Mutating an antibody Fv against a Bacillus MerR-type domain

A helical phenylalanine, the second of an adjacent pair, is the landmark of this binding site. It belongs to our target, an HTH merR-type domain-containing protein from Bacillus, and our binder is an antibody Fv. All structures and outcomes here are unverified predictions, computed rather than measured.

Target sequence: MDSYKLTKSDVIKIFNTTKETLRFYEEKGLVQPKVGKNNYRLYGNEDLQRISQIFFCKDMGFSIEEIDLVINKRNIINNMNTRI

Starting binder: VH: QVQLPESGPRLVKPSETLSLTCSVSGESINNRFQVWTWIRQHPGKGLEWIGNIFFKGTTLYSPSLKTRLTISIDTSKNQFYLRLNSATAADTAVYYCARSGGGSGQPWLFTFAMDVWGQGTTVTVSS VL: DIVMTQSPLSLPVTPGEPASISCRSSQSLLDSKGNSYLDWYLQKPGQSPQLLIYLASKRASGVPDRFSGSGSGTYFTLKISRVEAEDVGVYYCMQNSYLPLTFGQGTKVEIK

A model of the two together, with the target as the first chain:
């Protein structure tokens, strides 16, 4: 389900990040944007929420493994509440 | 604590540019977890989203207004702005600025929900 | 554009009784994780709108627990378990899954 289609360049500016960082998150399965023709990544509302979550967890001191657990594999709300 | 007063001329002549300022106090708008939003309310039509701006200047615009619309941000003044060119009577409304993003103090739940609103300013487009 | 349809448009209430407002979207607001991007706002007389509920069911900071949101996909409900006099105003739902962001027409809640 896609709400709107942002480019990788849009997302880099929105979050003040880098293409290398977004590639790393995709390779780790933390962000799964749609892939359009020409292999361009298209980011929607779910992707923005996910990327915001990743950056917030990093600011809280979570490791990549902890972020993966919080976002992909365990009860995200309970883990975030104990850190806030 | 966070306040978003809107300011600008209350009367705009047709064909001129409607220009508003939102002055953010109580926090910095230089914040990757927040989105700054303009909304308007027509007396008979309810609420209408105009557009957003992110802290580094990326914008999302309502398609119906996009050709006339500019939203901009000045993080050094902690302000963001609305310009709507070629005003008509249909642009008469109460204009609000609002904060979105990590609403309700939970940045991990980033959405476009608007958790802080300005007081609103009435703009009339009339001769 | 996604059309948001509220029902009823006018809701007279008696303090102390429950109230319920529905909102239907012309397309599903679900994401792949089960979140529905649906907000509820209250605009009290003479005031700006204020956020009550986001992500269909989450209460905004400072919102009393008598307000609850439920629903998923295309059909959503806001419930007030016991209406208070201060709850009068116009209630709006808003979707933020698609651009442009769109609001329902509003439901005016007033004391009988």
């Amino acid at each position: 389900m896609d709400s709107y289609k942002l480019t990788k360049s849009d997302v880099i500016k929105i979050f003040n990040t880098t293409k290398e960082t977004l590639r790393f998150y995709e390779e780790k399965g933390l962000v799964q944007p749609k892939v359009g023709k020409n292999n361009y990544r298209l980011y929607g509302n779910e992707d923005l929420q996910r990327i915001s979550q990743i950056f917030f967890c990093k600011d809280m001191g979570f490791s990549i493994e902890e972020i993966d657990l919080v976002i992909n594999k365990r009860n995200i709300i309970n883990n975030m509440n104990t850190r806030i | 604590q966070v306040q978003l007063p809107e300011s600008g001329p209350r009367l705009v002549k047709p064909s001129e540019t409607l220009s508003l300022t939102c002055s953010v106090s109580g926090e910095s708008i230089n914040n990757r977890f927040q989105v700054w939003t303009w909304i308007r309310q027509h007396p008979g039509k309810g609420l209408e989203w105009i557009g957003n701006i992110f802290f580094k200047g990326t914008t999302l615009y309502s398609p119906s207004l996009k050709t006339r619309l500019t939203i901009s941000i000045d993080t050094s003044k902690n302000q963001f702005y609305l310009r709507l060119n070629s005003a008509t009577a249909a642009d008469t409304a109460v204009y609000y600025c609002a904060r979105s993003g990590g609403g309700s103090g939970q940045p991990w739940l980033f959405t476009f929900a608007m958790d802080v609103w300005g007081q609103g300013t009435t703009v009339t487009v009339s001769s | 554009d996604i059309v948001m349809t509220q029902s009823p448009l006018s809701l007279p209430v008696t303090p102390g009784e429950p109230a319920s407002i529905s909102c239907r979207s012309s397309q599903s607001l679900l994401d792949s994780k089960g979140n529905s991007y649906l907000d509820w706002y209250l605009q009290k007389p003479g005031q700006s709108p204020q956020l009550l509920i986001y992500l269909a069911s989450k209460r905004a900071s400072g919102v009393p627990d008598r307000f609850s949101g439920s629903g998923s996909g295309t059909y959503f409900t806001l419930k007030i378990s016991r209406v208070e006099a201060e709850d009068v105003g116009v209630y709006y739902c808003m979707q933020n899954s698609y651009l442009p962001l769109t609001f329902g027409q509003g439901t005016k809640v007033e004391i009988k």

Numbering runs sequentially along each chain, with no antibody scheme applied. The landmark is target Phe56, which meets heavy-chain Phe33, Pro107 and Trp108. CDR-H2 lies against target Ile14 and Asn16, while the light chain faces the target's N-terminus and its helix around Glu46. Each trial mutates the parent, meaning the best design so far.

Trial 1. Heavy-chain Phe54Leu and Phe55Trp, when placed in the parent, shift predicted binding very unfavorably. The original CDR-H2 rings rest on target Ile14 and Asn16, respectively, but the variant cannot be placed reliably on the target. Shrinking one side chain while enlarging its neighbor may spoil the fit, though either mutation could be responsible.

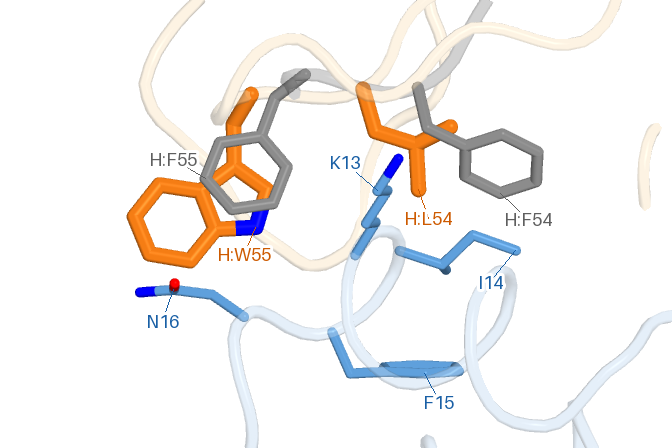
Heavy-chain Phe54Leu and Phe55Trp near target Ile14 and Asn16, with old side chains gray, new ones orange and target residues blue. Dashes in these pictures mark polar contacts in a single prediction; the text counts only contacts that most of the models share.

Trial 2. The variant with heavy-chain Arg32Phe and light-chain Asp31Val is predicted to perform far worse than the parent. Arg32 hydrogen-bonds to the backbone of target Phe15 and leans on target Phe55, and a phenyl ring cannot donate that bond. Valine removes a negative charge beside target Glu46, but without a dependable model of the complex, any benefit stays hidden.

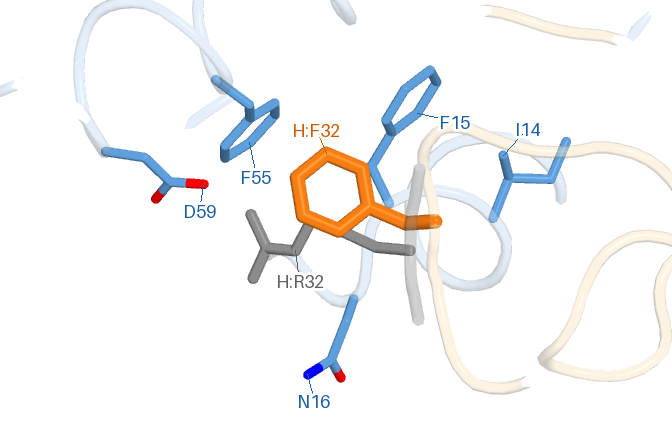
Heavy-chain Arg32Phe near target Phe15 and Phe55.

Trial 3. Heavy-chain Phe54Leu with light-chain Ser97Leu presumably makes a much inferior binder. In the parent, Phe54 covers target Ile14 and the Ser97 backbone hydrogen-bonds to target Ser3. No credible binding arrangement emerges for the variant. Phe54Leu is shared with trial 1, making it a suspect, although it is not tested alone.

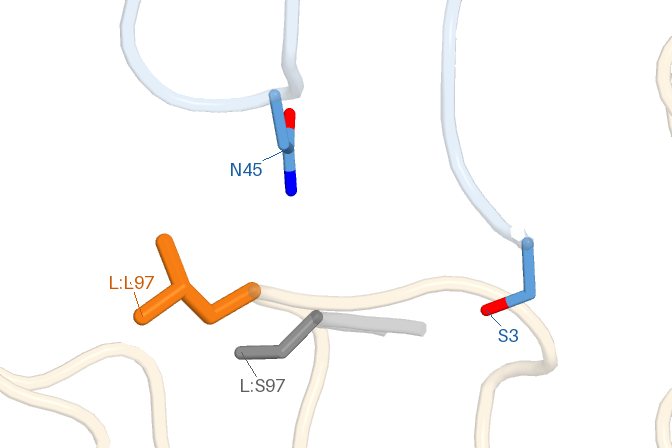
Light-chain Ser97Leu near target Ser3 and Asn45.

Trial 4. After heavy-chain Arg32Asn and light-chain Ser97Asn, the binder is predicted to bind more loosely. Asn32, probably too short to reach, loses arginine's hold on target Phe15 and Phe55. Asn97 gives up the bond to target Ser3 and only grazes target Lys5 and Asn45. Heavy-chain Phe33 and Phe110 also slip off target Phe55 and Ser52, respectively.

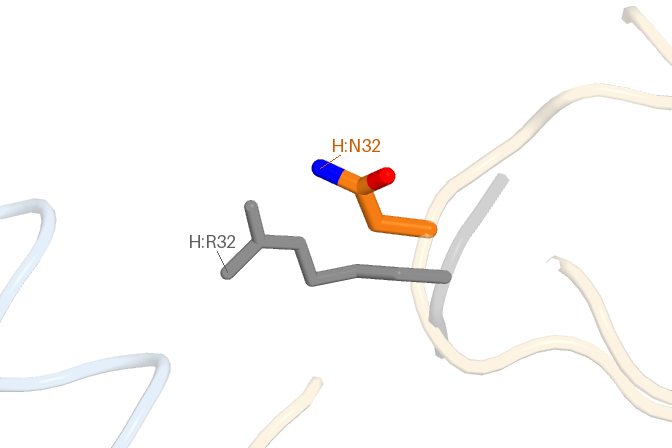
Heavy-chain Arg32Asn, with the old binder laid onto the new pose and no target residue close enough to draw.

Trial 5. With light-chain Ser32Glu and Tyr37Phe, the binder is expected to associate less readily than the parent. Glu32 keeps the backbone bond to target Glu46 and gains a salt bridge to target Lys34, but replaces serine's side-chain hydrogen bond to Glu46 with a nearby like charge. Phe37 stays on target Asn45 but, lacking a hydroxyl, lets go of target Gln49. Either loss could matter.

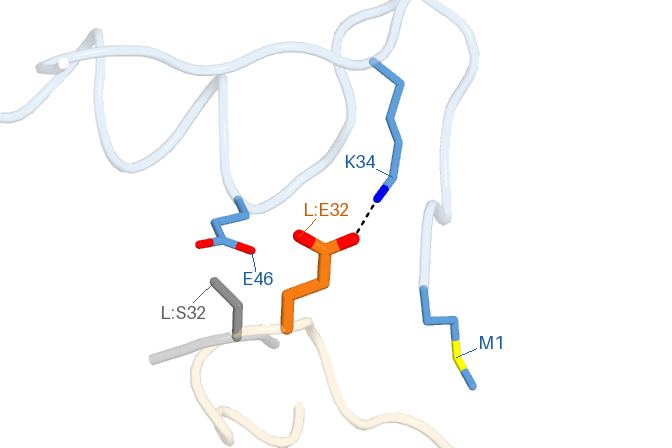
Light-chain Ser32Glu near target Lys34 and Glu46.

Trial 6. Heavy-chain Phe54Trp and Pro107Leu leave predicted binding about where it is, so the parent stays. Trp54 still covers target Ile14, suggesting room for a larger ring, whereas Leu107 loses proline's contact with target Phe56. Elsewhere, heavy-chain Leu60 gains target Tyr4, and heavy-chain Phe110 loses its backbone bond to target Gln49. Gains and losses may cancel.

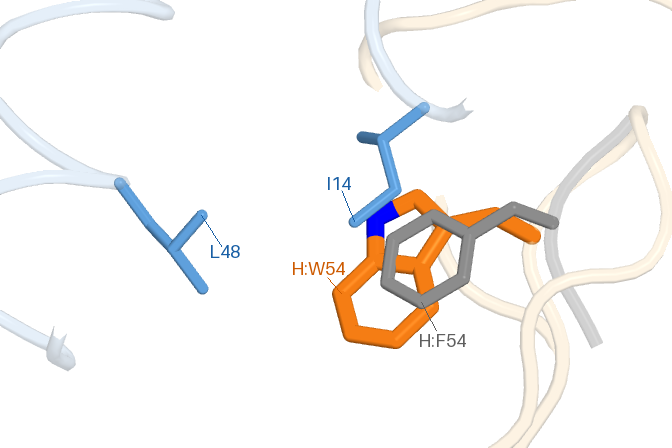
Heavy-chain Phe54Trp near target Ile14 and Leu48.

Trial 7. The light-chain Ser32Val variant performs worse than the parent in the prediction. Serine bonds to target Glu46 through both backbone and side chain, while valine merely brushes it. This single mutation suggests that a small hydrogen-bond donor suits the carboxylate better than a branched hydrocarbon does.

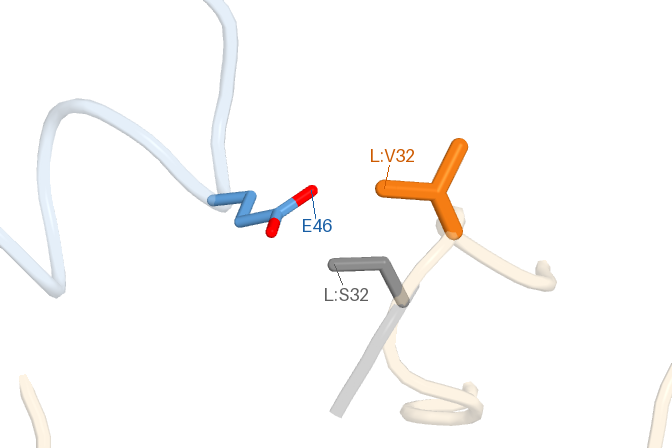
Light-chain Ser32Val beside target Glu46.

Trial 8. Heavy-chain Phe54Tyr with light-chain Leu30Val is predicted to make the binder far inferior to the parent, and its position on the target becomes uncertain. Tyrosine adds a hydroxyl to the ring against target Ile14, which may be awkward on a nonpolar surface. Leu30 has no lasting target contact but could support CDR-L1, so the cause remains open.

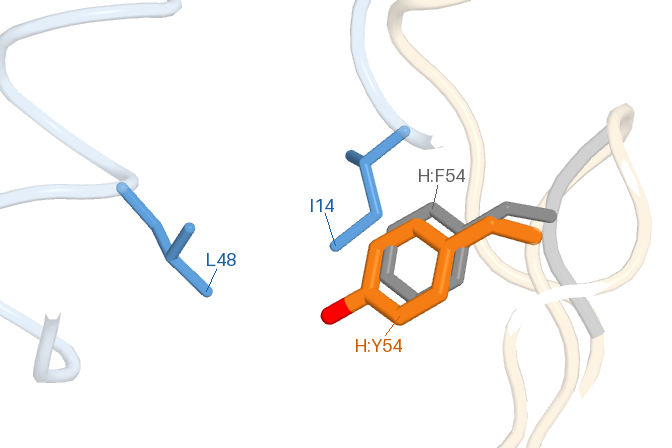
Heavy-chain Phe54Tyr near target Ile14 and Leu48.

Trial 9. After heavy-chain Phe112Pro, the modelled binder likely binds more loosely. Phenylalanine lies against target Tyr4, whereas proline meets target Asn45, leaving heavy-chain Leu60 to pick up Tyr4. The exchange apparently does not repay the loss of a broad aromatic surface, and proline may also distort CDR-H3.

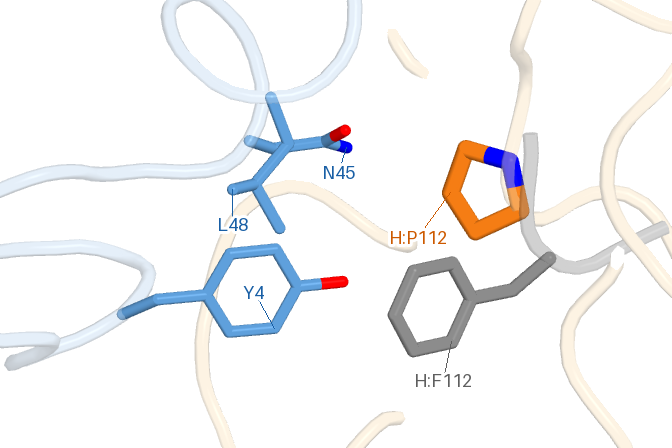
Heavy-chain Phe112Pro near target Tyr4, Asn45 and Leu48.

Trial 10. With heavy-chain Phe110Ser and light-chain Ser97Asn, the binder is predicted to associate more readily, and both mutations enter the parent. Phe110 lies across target Leu48, Gln49 and Ser52, with a backbone bond to Gln49, which Ser110 only skims. Asn97 trades the bond to target Ser3 for glancing contacts with target Ser3, Tyr4 and Asn45. These thinner contacts do not explain the gain, and neither mutation is isolated. Perhaps removing bulk lets CDR-H3 settle differently.

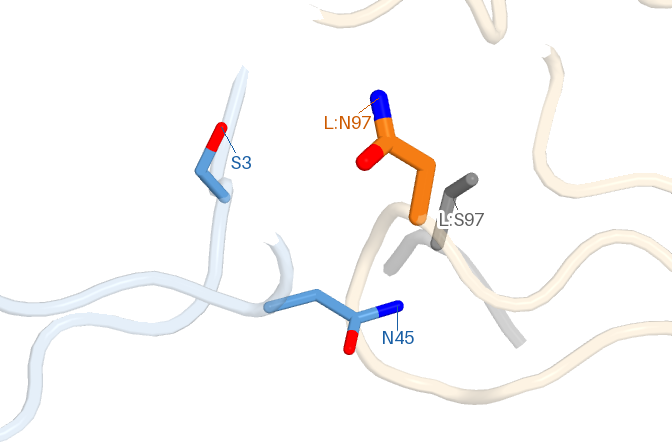
Light-chain Ser97Asn near target Ser3 and Asn45.

Trial 11. Light-chain Ser32Arg, when placed in the new parent, shifts predicted binding unfavorably. Arginine retains the backbone bond to target Glu46, forms salt bridges with target Glu46 and Asp47, and bonds to the backbone of target Gln32. Light-chain Asn96 also gains a hydrogen bond to target Asn45. The contacts look attractive and do not account for the result. Together with glutamate and valine, arginine suggests that this position prefers serine's compact hydroxyl.

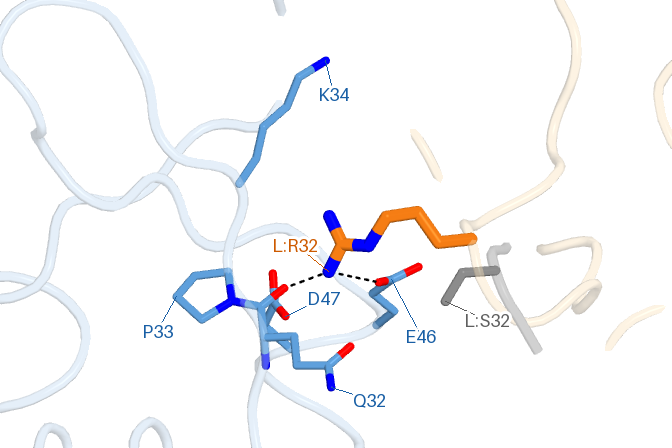
Light-chain Ser32Arg near target Gln32, Glu46 and Asp47.

Trial 12. The variant with heavy-chain Phe54Leu and light-chain Tyr98Phe is expected to perform far worse than the parent. Phe54 meets target Ile14, and Tyr98 now rests on target Met1 and Asp2, but the variant yields no trustworthy complex. Losing the tyrosine hydroxyl may contribute. Still, Phe54Leu accompanies the same collapse with every partner tried, while tryptophan is tolerated, hinting that Ile14 needs a broad ring against it.

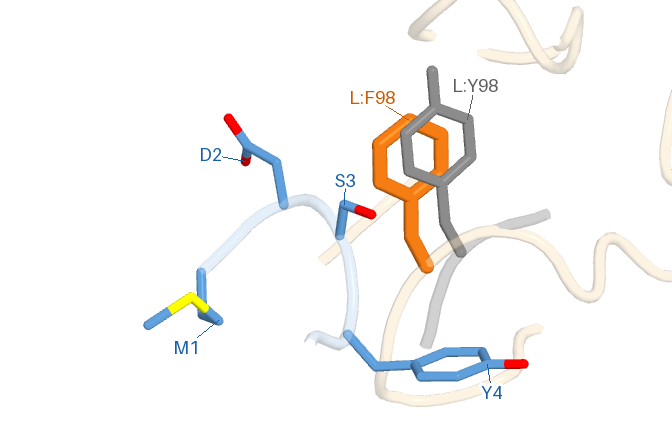
Light-chain Tyr98Phe near target Met1, Asp2, Ser3 and Tyr4.

Trial 13. Heavy-chain Trp108Pro and Leu109Thr presumably make the binder superior to the parent, and both are carried forward. Trp108 contacts target Gln53 and Phe56, whereas Pro108 nestles against target Ser52 and Phe56. The backbone bond to target Gln49 passes from position 108 to Thr109, where leucine makes only faint contact. Heavy-chain Phe33 also reaches target Ser52. A compact, rigid proline may seat the loop more snugly on the helix.

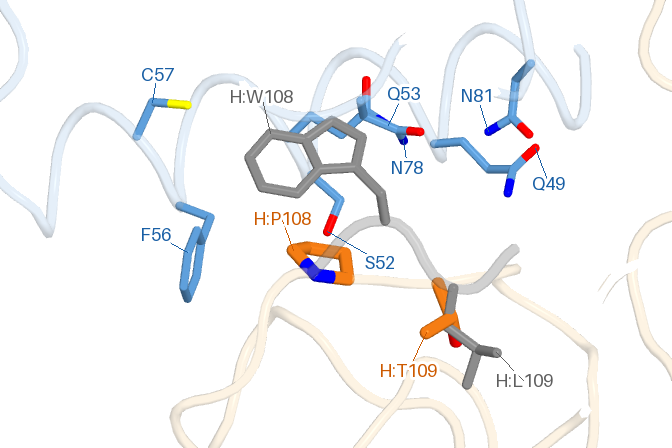
Heavy-chain Trp108Pro and Leu109Thr near target Gln49, Ser52, Gln53 and Phe56.

Trial 14. After heavy-chain Pro108Trp, predicted binding is looser. The restored tryptophan gives up proline's contacts with target Ser52 and Phe56 and scarcely reaches target Gln53 and Met80. Heavy-chain Phe112 loses target Leu48, although heavy-chain Thr111 gains a hydrogen bond to target Asn45. Because Thr109 remains, this reversal shows that proline itself is favored in this background, plausibly for its fit.

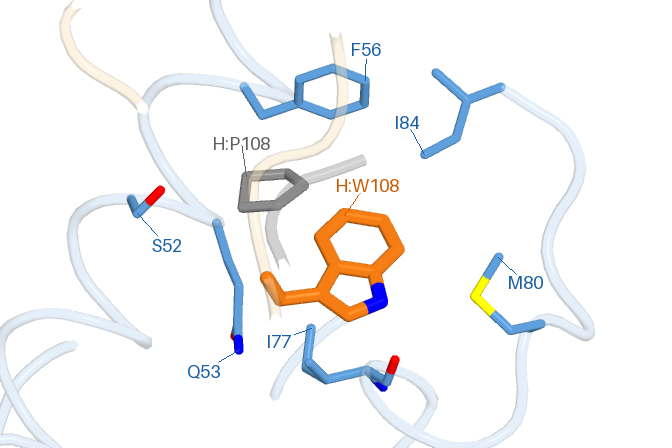
Heavy-chain Pro108Trp near target Ser52, Gln53, Phe56 and Met80.

Trial 15. With light-chain Pro100Val, the binder is expected to associate more readily, and this variant becomes the parent. Neither proline nor valine holds a contact with the target, but neighboring light-chain Leu99 now settles against target Leu6 and Asn45. The benefit therefore appears indirect: releasing proline's backbone constraint may let CDR-L3 present its leucine better.

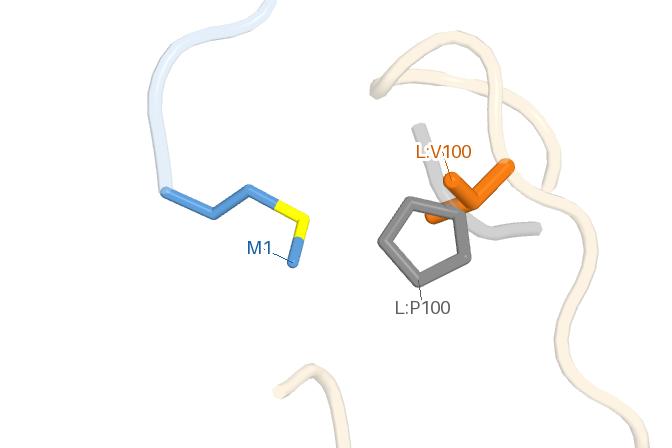
Light-chain Pro100Val with target Met1.

Trial 16. Heavy-chain Arg32Glu and light-chain Tyr37Arg shift predicted binding very unfavorably, leaving no convincing placement on the target. Glutamate cannot donate arginine's hydrogen bond to the target Phe15 backbone, and it brings negative charge toward target Asp59. Arg37 replaces the ring resting on target Asn45. Every Arg32 replacement tried fares poorly, though always alongside another mutation.

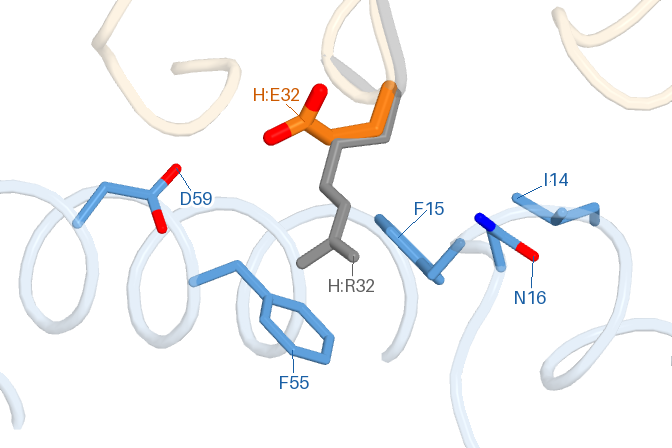
Heavy-chain Arg32Glu near target Phe15, Phe55 and Asp59, with the variant laid onto the earlier design's pose.

The best design overall comes from trial 15 and carries heavy-chain Trp108Pro, Leu109Thr and Phe110Ser with light-chain Ser97Asn and Pro100Val. It is predicted to bind far better than the starting design, with a confidently modelled interface.

Final binder: VH: QVQLPESGPRLVKPSETLSLTCSVSGESINNRFQVWTWIRQHPGKGLEWIGNIFFKGTTLYSPSLKTRLTISIDTSKNQFYLRLNSATAADTAVYYCARSGGGSGQPPTSTFAMDVWGQGTTVTVSS VL: DIVMTQSPLSLPVTPGEPASISCRSSQSLLDSKGNSYLDWYLQKPGQSPQLLIYLASKRASGVPDRFSGSGSGTYFTLKISRVEAEDVGVYYCMQNNYLVLTFGQGTKVEIK

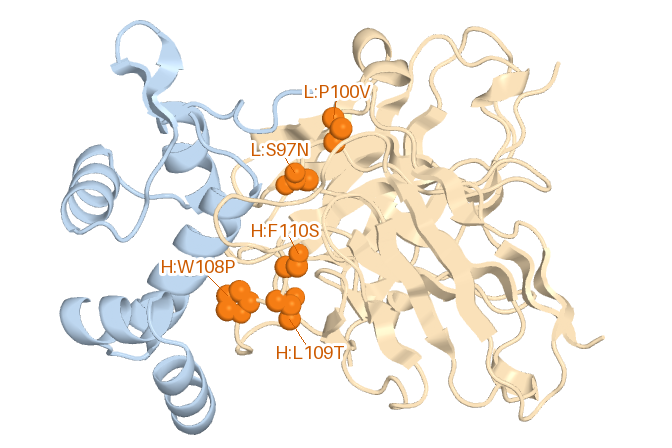
The whole final complex, with the target pale blue, the binder pale orange and side chains that differ from the start as orange spheres.

What does this target want? Around its Ser52, Phe55 and Phe56, the predictions favor heavy-chain Phe33 and the compact prolines at heavy-chain 107 and 108, with the clearest evidence for Pro108. They favor an aromatic side chain at heavy-chain 112, finally lying against target Asn45 and Leu48, and small polar residues at heavy-chain 109 and 110, though these two are never isolated. Paired mutations suggest keeping a long donor, heavy-chain Arg32, for the target Phe15 backbone, and phenylalanine or perhaps tryptophan at heavy-chain 54 for target Ile14.

On the light chain, the predictions favor the small hydroxyl of Ser32 at target Glu46, the rings of Tyr37 and Tyr98 at target Asn45 and the N-terminus, and Val100 beside Leu99, which reaches target Leu6. They argue against tryptophan at heavy-chain 108, proline at heavy-chain 112, and charged or hydrophobic replacements for light-chain Ser32, and more tentatively against replacing heavy-chain Arg32 or putting leucine or tyrosine at heavy-chain 54. Throughout, they seem to reward well-seated loops over extra bulk or salt bridges.